Substitutions in a minibinder against a DUF952 protein

The target was a DUF952 domain-containing protein from Psychrilyobacter.

Target sequence: MIFHIVDKDYWLSQVSSGEYLTSCLDSEGFIHCSDLHKVTHVANQIYKGVKNLILLCIDEDKVHAEVKWEDLYNLNYDYPHIYGVLNIEAVISIHEFEPNEKGCFSIPNDLI

Starting binder: GLSRMEKFEILEKRVKELLKKRKFREAFRAIREFLKNSDLSKKTIRRMGEELMFRGAKQLEPEELIESLENRLKKLREAVKND

Folding the sequences together gives this model.
């Protein structure tokens, strides 16, 4: 399982067109994902206090594009990257991803 | 050889040229390669690498991405100067 954080309204706009594209696919050549272990760390670094987010749960075996686990940023930790458009059927569940009153994220209860 | 600051100034010029052409993949790659090959402390490299990764993960319009990467260059300049 790999996870992707996205604005809910943006996701809904992309799903209606049949495919999911991100600005990071254009800017870096891949879609940034995380494992369950790091997903809240990522959220707290770039989305602290940001509301209206969802967490996509993705079966990497169903992703049509290549999924690479790599450490491009010298962090001594491999992150999953999707090198292409995300086909919608690879998203097996979607979870509301809301910060607490301090702006911090935790793993959604329905993923535990 | 070139000093640490001279190496950074070559990177900075190259990245600014790439951003004018909206060649974001090449800009990210250039910064990643600089960090990979730098003699900065491990703590500084990790901090800069995390900031670059997290900004790349955030969905930004092209103008926002340019501003974000230019701000990363400013922070990296200070790190090179003070490390």
């Amino acid at each position: 399982m790999i996870f992707h954080i996205v604005d809910k309204d943006y996701w809904l706009s992309q799903v209606s067109s049949g495919e999911y594209l991100t600005s990071c696919l254009d800017s870096e050549g891949f879609i940034h994902c995380s494992d369950l272990h790091k997903v809240t760390h990522v959220a707290n670094q770039i989305y602290k206090g940001v509301k209206n987010l969802i967490l996509l749960c993705i079966d990497e075996d169903k992703v049509h594009a290549e999924v690479k686990w790599e450490d491009l940023y010298n962090l001594n930790y491999d992150y999953p990257h999707i090198y292409g458009v995300l086909n919608i059927e690879a998203v097996i569940s979607i979870h509301e991803f809301e910060p607490n009153e301090k702006g911090c994220f935790s793993i959604p209860n329905d993923l535990i | 050889g070139l000093s640490r600051m001279e190496k950074f100034e070559i990177l900075e010029k190259r990245v600014k040229e790439l951003l004018k052409k909206r060649k974001f993949r090449e800009a990210f790659r250039a910064i990643r390669e600089f960090l990979k090959n730098s003699d900065l402390s491990k703590k500084t490299i990790r901090r800069m690498g995390e900031e670059l990764m997290f900004r790349g993960a955030k969905q930004l319009e092209p103008e926002e991405l340019i501003e974000s990467l230019e701000n990363r260059l400013k922070k990296l300049r200070e790190a090179v100067k003070n490390d």

All structures and outcomes were computed predictions, not measurements.

1. The first design carried F24→R/L52→R. Binder F24 had rested against target S27, and L52, in helix 3, against target Y73. The predicted verdict was a severely impaired binder, so the starting sequence remained the working design. The variant could not be placed reliably on the target. Two hydrophobic contacts probably tolerated charge poorly, although either substitution could have been responsible.

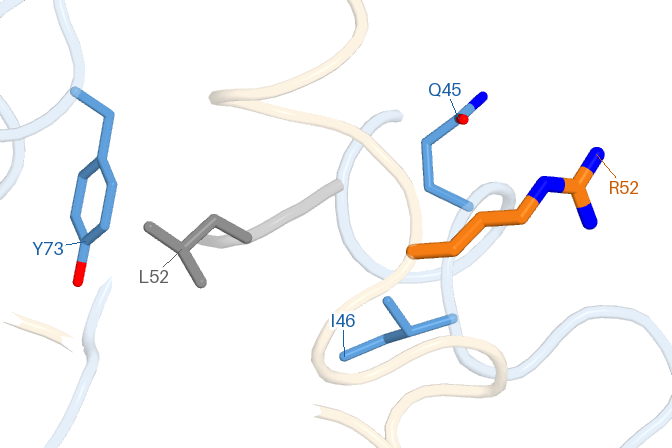
L52→R overlaid on the earlier pose near target Q45, I46 and Y73, with the old side chain gray, the new one orange and target residues blue. These views use one predicted model apiece and draw its polar contacts as dashes; the description keeps to bonds found in a majority of the models.

2. In R46→L/K58→Y, binder R46 had grazed target L75, while the loop residue K58 had brushed target S23, I46 and Y47. With this pair, affinity was expected to fall. L46 settled against target L75 and Y58 against target Y47, but binder R25 lost its hydrogen bond to the target L25 backbone, and F28 left target S27. Those losses along helix 2 may have outweighed the new packing.

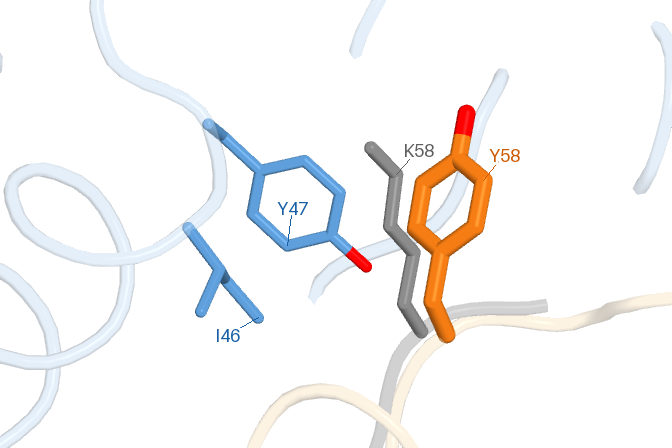
K58→Y beside target I46 and Y47.

3. L52→I/M53→H altered two helix 3 residues that touched target Y73, with M53 also reaching target L75 and Y79. The variant was predicted to associate less readily than the working design. I52 made no lasting contact, and H53 hydrogen-bonded to target E28 and Y73 but missed L75 and Y79. Polar bonds seemingly did not repay the lost hydrophobic packing.

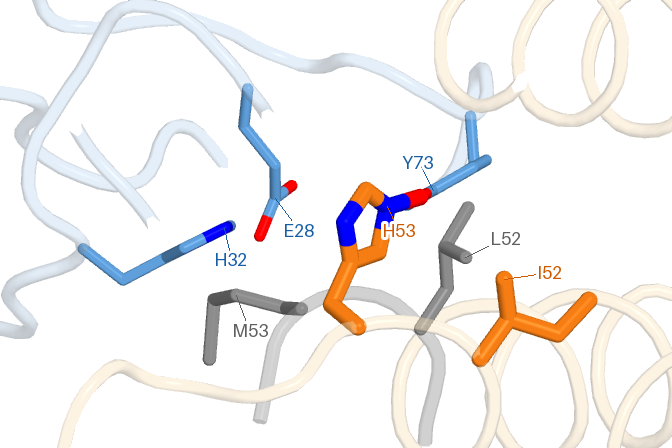
L52→I/M53→H near target E28, H32 and Y73, with the old binder overlaid on the new pose.

4. K36→R/R46→Q changed two peripheral residues, which had lightly touched target N74 and L75, respectively. Modelled binding was stronger, and this became the working design. R36 only skimmed target L72 and N74, and Q46 target N74, L75 and N76. Binder K58 gained packing against target I46, while some packing elsewhere disappeared. These contacts did not clearly explain the gain.

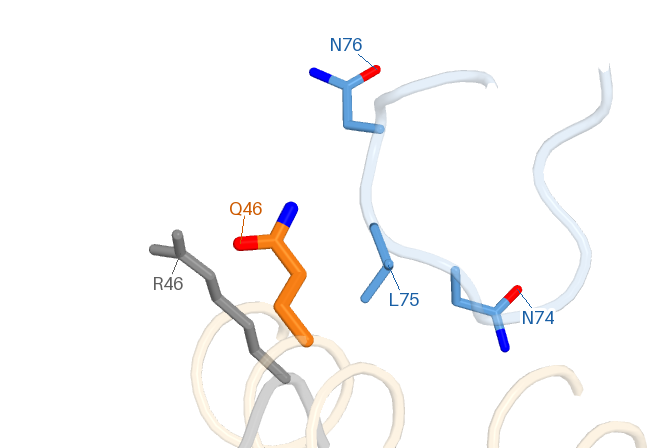
R46→Q beside target N74, L75 and N76.

5. R47→K/E51→N replaced two helix 3 residues with no persistent target contact. The predicted interaction lost much of its strength against the working design. Neither new side chain engaged the target, although binder Q59 lost a hydrogen bond to target Y20. The size of the decline was unexplained.

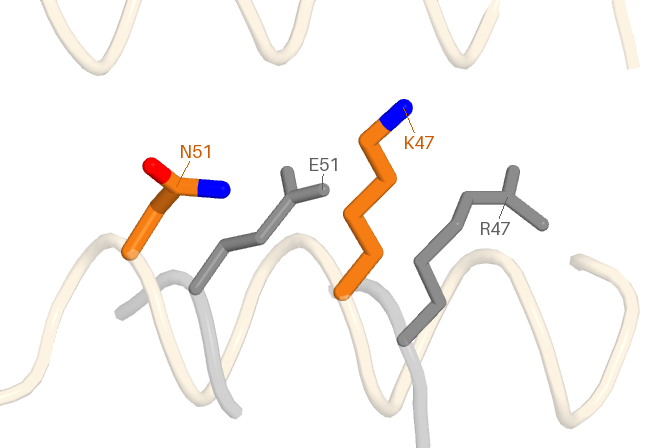
R47→K/E51→N, with no target residue close enough to draw.

6. L18→A/Q59→P paired a helix 1 position lacking target contacts with a well-connected loop position. Binder Q59 had hydrogen-bonded to target I5, Y20, S23 and Y47 and leaned on T22. The computed verdict was an impaired binder. P59 lay against target Y10 and C24, the pose shifted, and binder R32 lost its salt bridge to target E28. Shortening L18 may have loosened the binder's own fold, but its effect was not isolated.

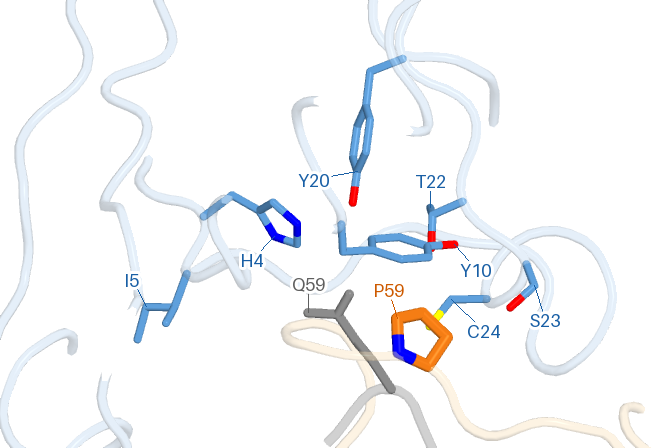
Q59→P among target I5, Y10, Y20, T22, S23 and C24.

7. R32→A/R36→E removed two positive charges from helix 2. Binder R32 had paired with target E28 and lain along L72 and Y73, whereas R36 had only grazed target L72 and N74. Affinity was expected to drop with these substitutions. A32 and E36 made only glancing contacts. Losing the salt bridge was a plausible cause, and added negative charge may also have suited this acidic region poorly.

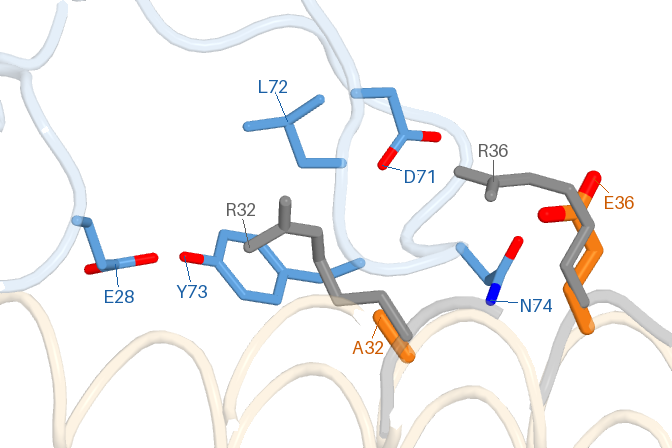
R32→A/R36→E near target E28, D71, L72, Y73 and N74.

8. In M53→Y/F54→L, binder M53 had nestled among target Y73, L75 and Y79, and F54 had covered target H41, V42, Q45 and I46. The variant was predicted to associate far less readily. Y53 kept the methionine's partners, reached target H32 and hydrogen-bonded to H81, but L54 retained only target Q45 and I46. Leucine probably underfilled its site, and the rigid tyrosine may have fitted less well than flexible methionine.

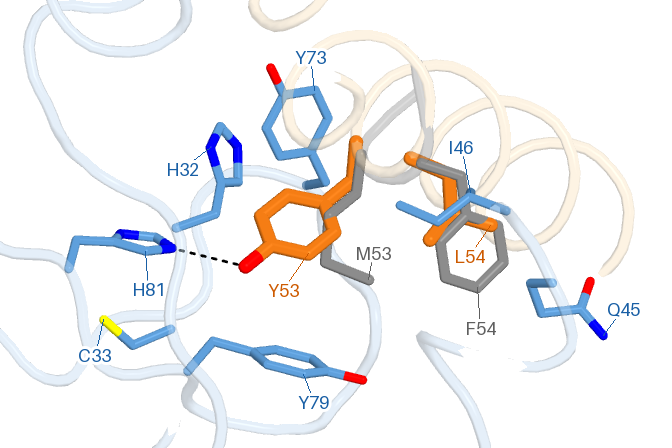
M53→Y/F54→L among target H32, Q45, I46, Y73, Y79 and H81.

9. F28→Y/G49→W enlarged two residues. Binder F28 had contacted target E28, and G49 had lain just within reach of target Y73 and L75. Computed binding was much weaker than that of the working design, and no dependable pose emerged. Tryptophan probably lacked room where helix 3 approached the target, though the added hydroxyl at position 28 could not be excluded as a cause.

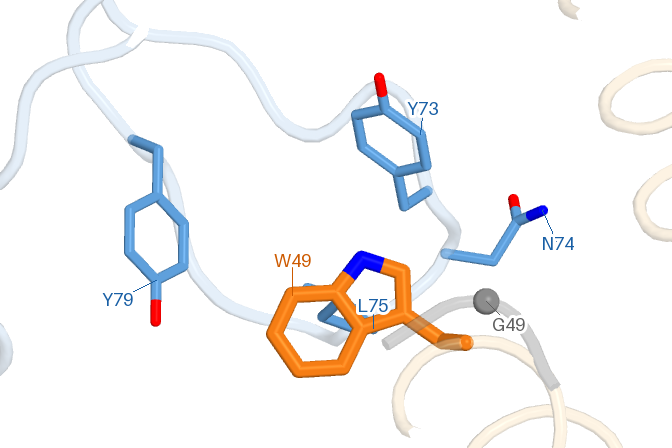
G49→W overlaid on the earlier pose beside target Y73, N74, L75 and Y79.

10. Before E50→V/L52→F, binder E50 had hydrogen-bonded to target H41, and L52 had touched target Y73. The modelled interaction lost considerable strength. V50 met target V42, Q45 and L75, and F52 stayed on target Y73, but the binder shifted, separating F54 from target Q45 and A57 from target H32. The extra hydrophobic contact apparently came at the expense of a hydrogen bond and the existing fit.

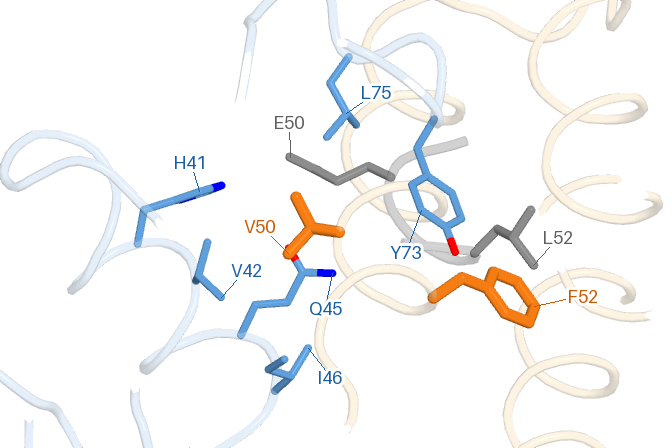
E50→V/L52→F near target H41, V42, Q45, Y73 and L75.

11. R32→H/E50→G replaced the binder's salt-bridge partner for target E28 and its hydrogen-bond partner for target H41. The prediction was a greatly impaired binder, with no trustworthy pose. Histidine, being shorter than arginine and mostly neutral, was unlikely to preserve the bridge. Glycine offered no side chain and may also have destabilized helix 3.

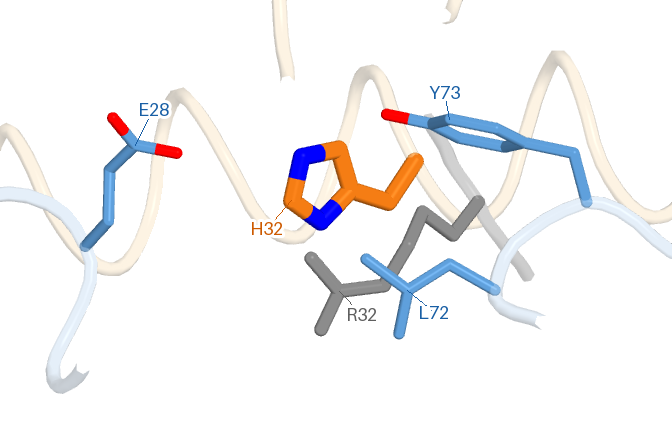
R32→H beside target E28, L72 and Y73.

12. I45→R/G56→S fell within helix 3, where I45 had rested on target N74 and G56 had brushed target C24, E28 and H32. A binder carrying both was expected to lose affinity. R45 found no stable partner, while S56 hydrogen-bonded to target E28, and binder R25 left target G29. The new bond seemingly failed to compensate for the lost packing.

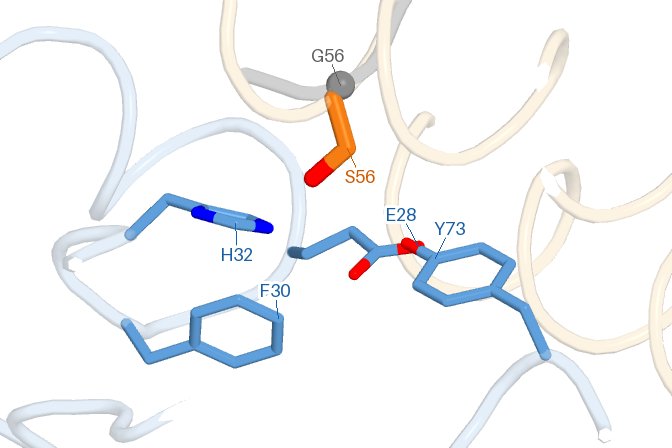
G56→S near target E28, F30, H32 and Y73.

13. Q59→P/R72→Y again replaced the loop glutamine bonded to target I5, Y20, S23 and Y47, now alongside a helix 4 residue without regular target contact. This variant was predicted to associate more readily and became the working design. P59 met target Y10 and C24, Y72 stayed off the interface, and the binder's G56 backbone gained a hydrogen bond to target H32. Comparison with design 6 suggested that the glutamine's bonds were dispensable and that the accompanying substitution decided the outcome.

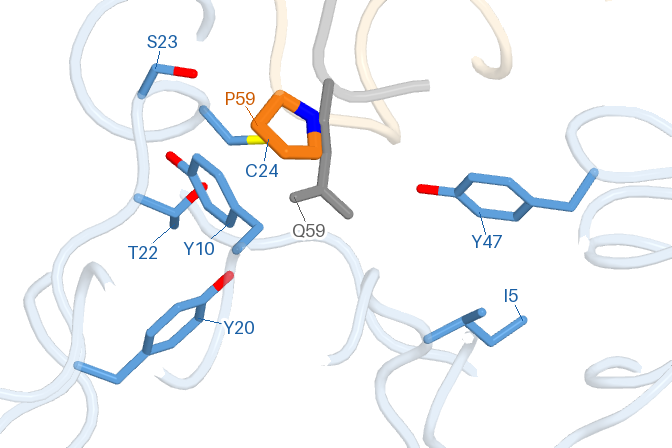
Q59→P among target I5, Y10, Y20, S23, C24 and Y47.

14. I45→F/A57→E put larger side chains at positions that had contacted target N74 and H32, respectively. Predicted binding was weaker than that of the working design. Both contacts survived, and E57 also reached target I46. Placing a carboxylate against that hydrophobic residue may have carried a desolvation cost, although the bulkier F45 could also have contributed.

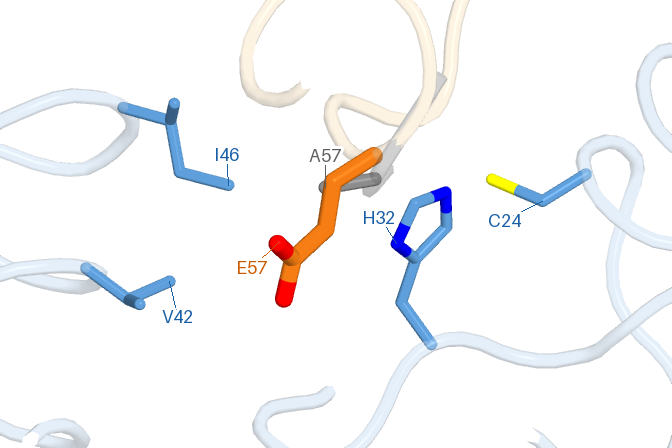
A57→E near target C24, H32, V42 and I46.

15. K42→E/R55→I replaced two basic helix 3 residues, neither in sustained contact with the target. The modelled interaction gained strength, and both substitutions entered the working design. E42 just reached target N76, and I55 remained unengaged. Binder F54 picked up target H41, while K58 left target Y47 and P59 left target Y10 and C24. An indirect effect on charge or helix placement was possible, but the contacts gave no clear reason.

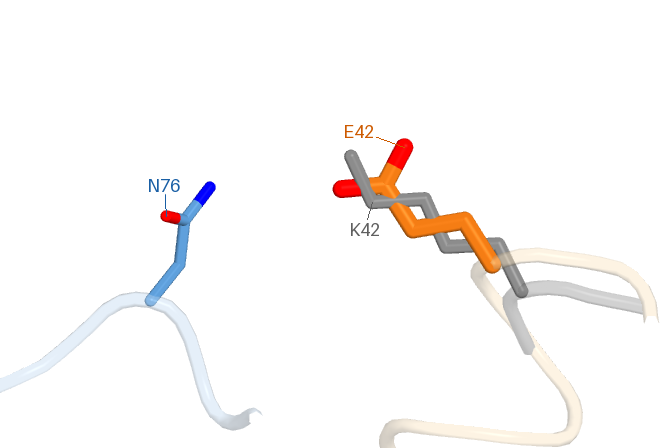
K42→E beside target N76.

16. L40→M/N71→E changed a loop residue and a helix 4 residue, both without consistent target contacts. The computed verdict was an equivalent binder, and the working design was kept unchanged. Neither replacement engaged the target, which probably explained the lack of effect.

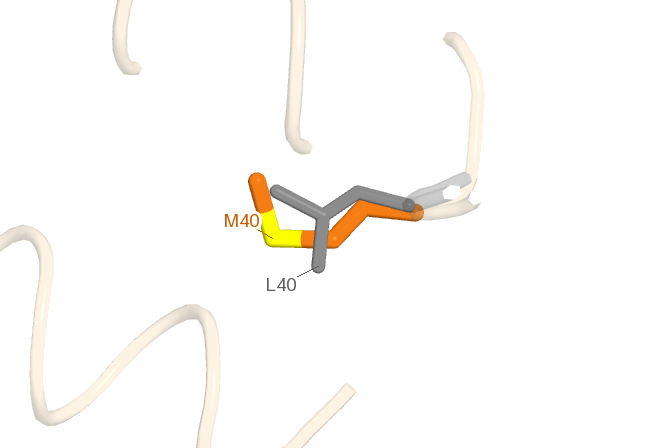
L40→M, with no target residue close enough to draw.

The best design was design 15, carrying K36→R/K42→E/R46→Q/R55→I/Q59→P/R72→Y. It had a confidently modelled interface and was predicted to bind far better than the starting binder.

Final binder: GLSRMEKFEILEKRVKELLKKRKFREAFRAIREFLRNSDLSEKTIQRMGEELMFIGAKPLEPEELIESLENYLKKLREAVKND

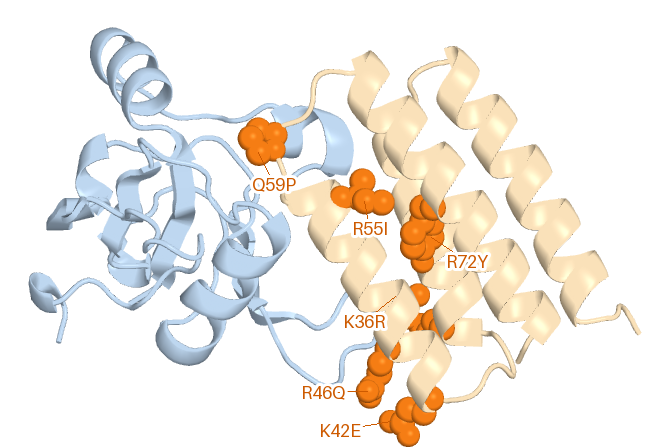
The final complex, with the target pale blue, the binder pale orange and side chains that differ from the start as orange spheres.

The predictions favored preserving the interface on binder helices 2 and 3. On helix 2, this meant aromatic F24 and F28 against target S27 and E28, R25 bonding to the target backbone from L25 to S27, and a long, positive R32 paired with target E28. On helix 3, it meant aliphatic I45 and L52 against target N74 and Y73, flexible M53 among target Y73, L75 and Y79, aromatic F54 across target H41, V42, Q45 and I46, and E50 hydrogen-bonding to target H41. Small residues were favored at binder positions 49, 56 and 57.

Because substitutions came in pairs, these preferences remained inferences. The predicted gains came from changes at or beyond the rim of the interface, although such changes were not always harmless. The predictions favored avoiding new charge or bulk at the central contacts, and keeping established packing rather than trading it for extra hydrogen bonds.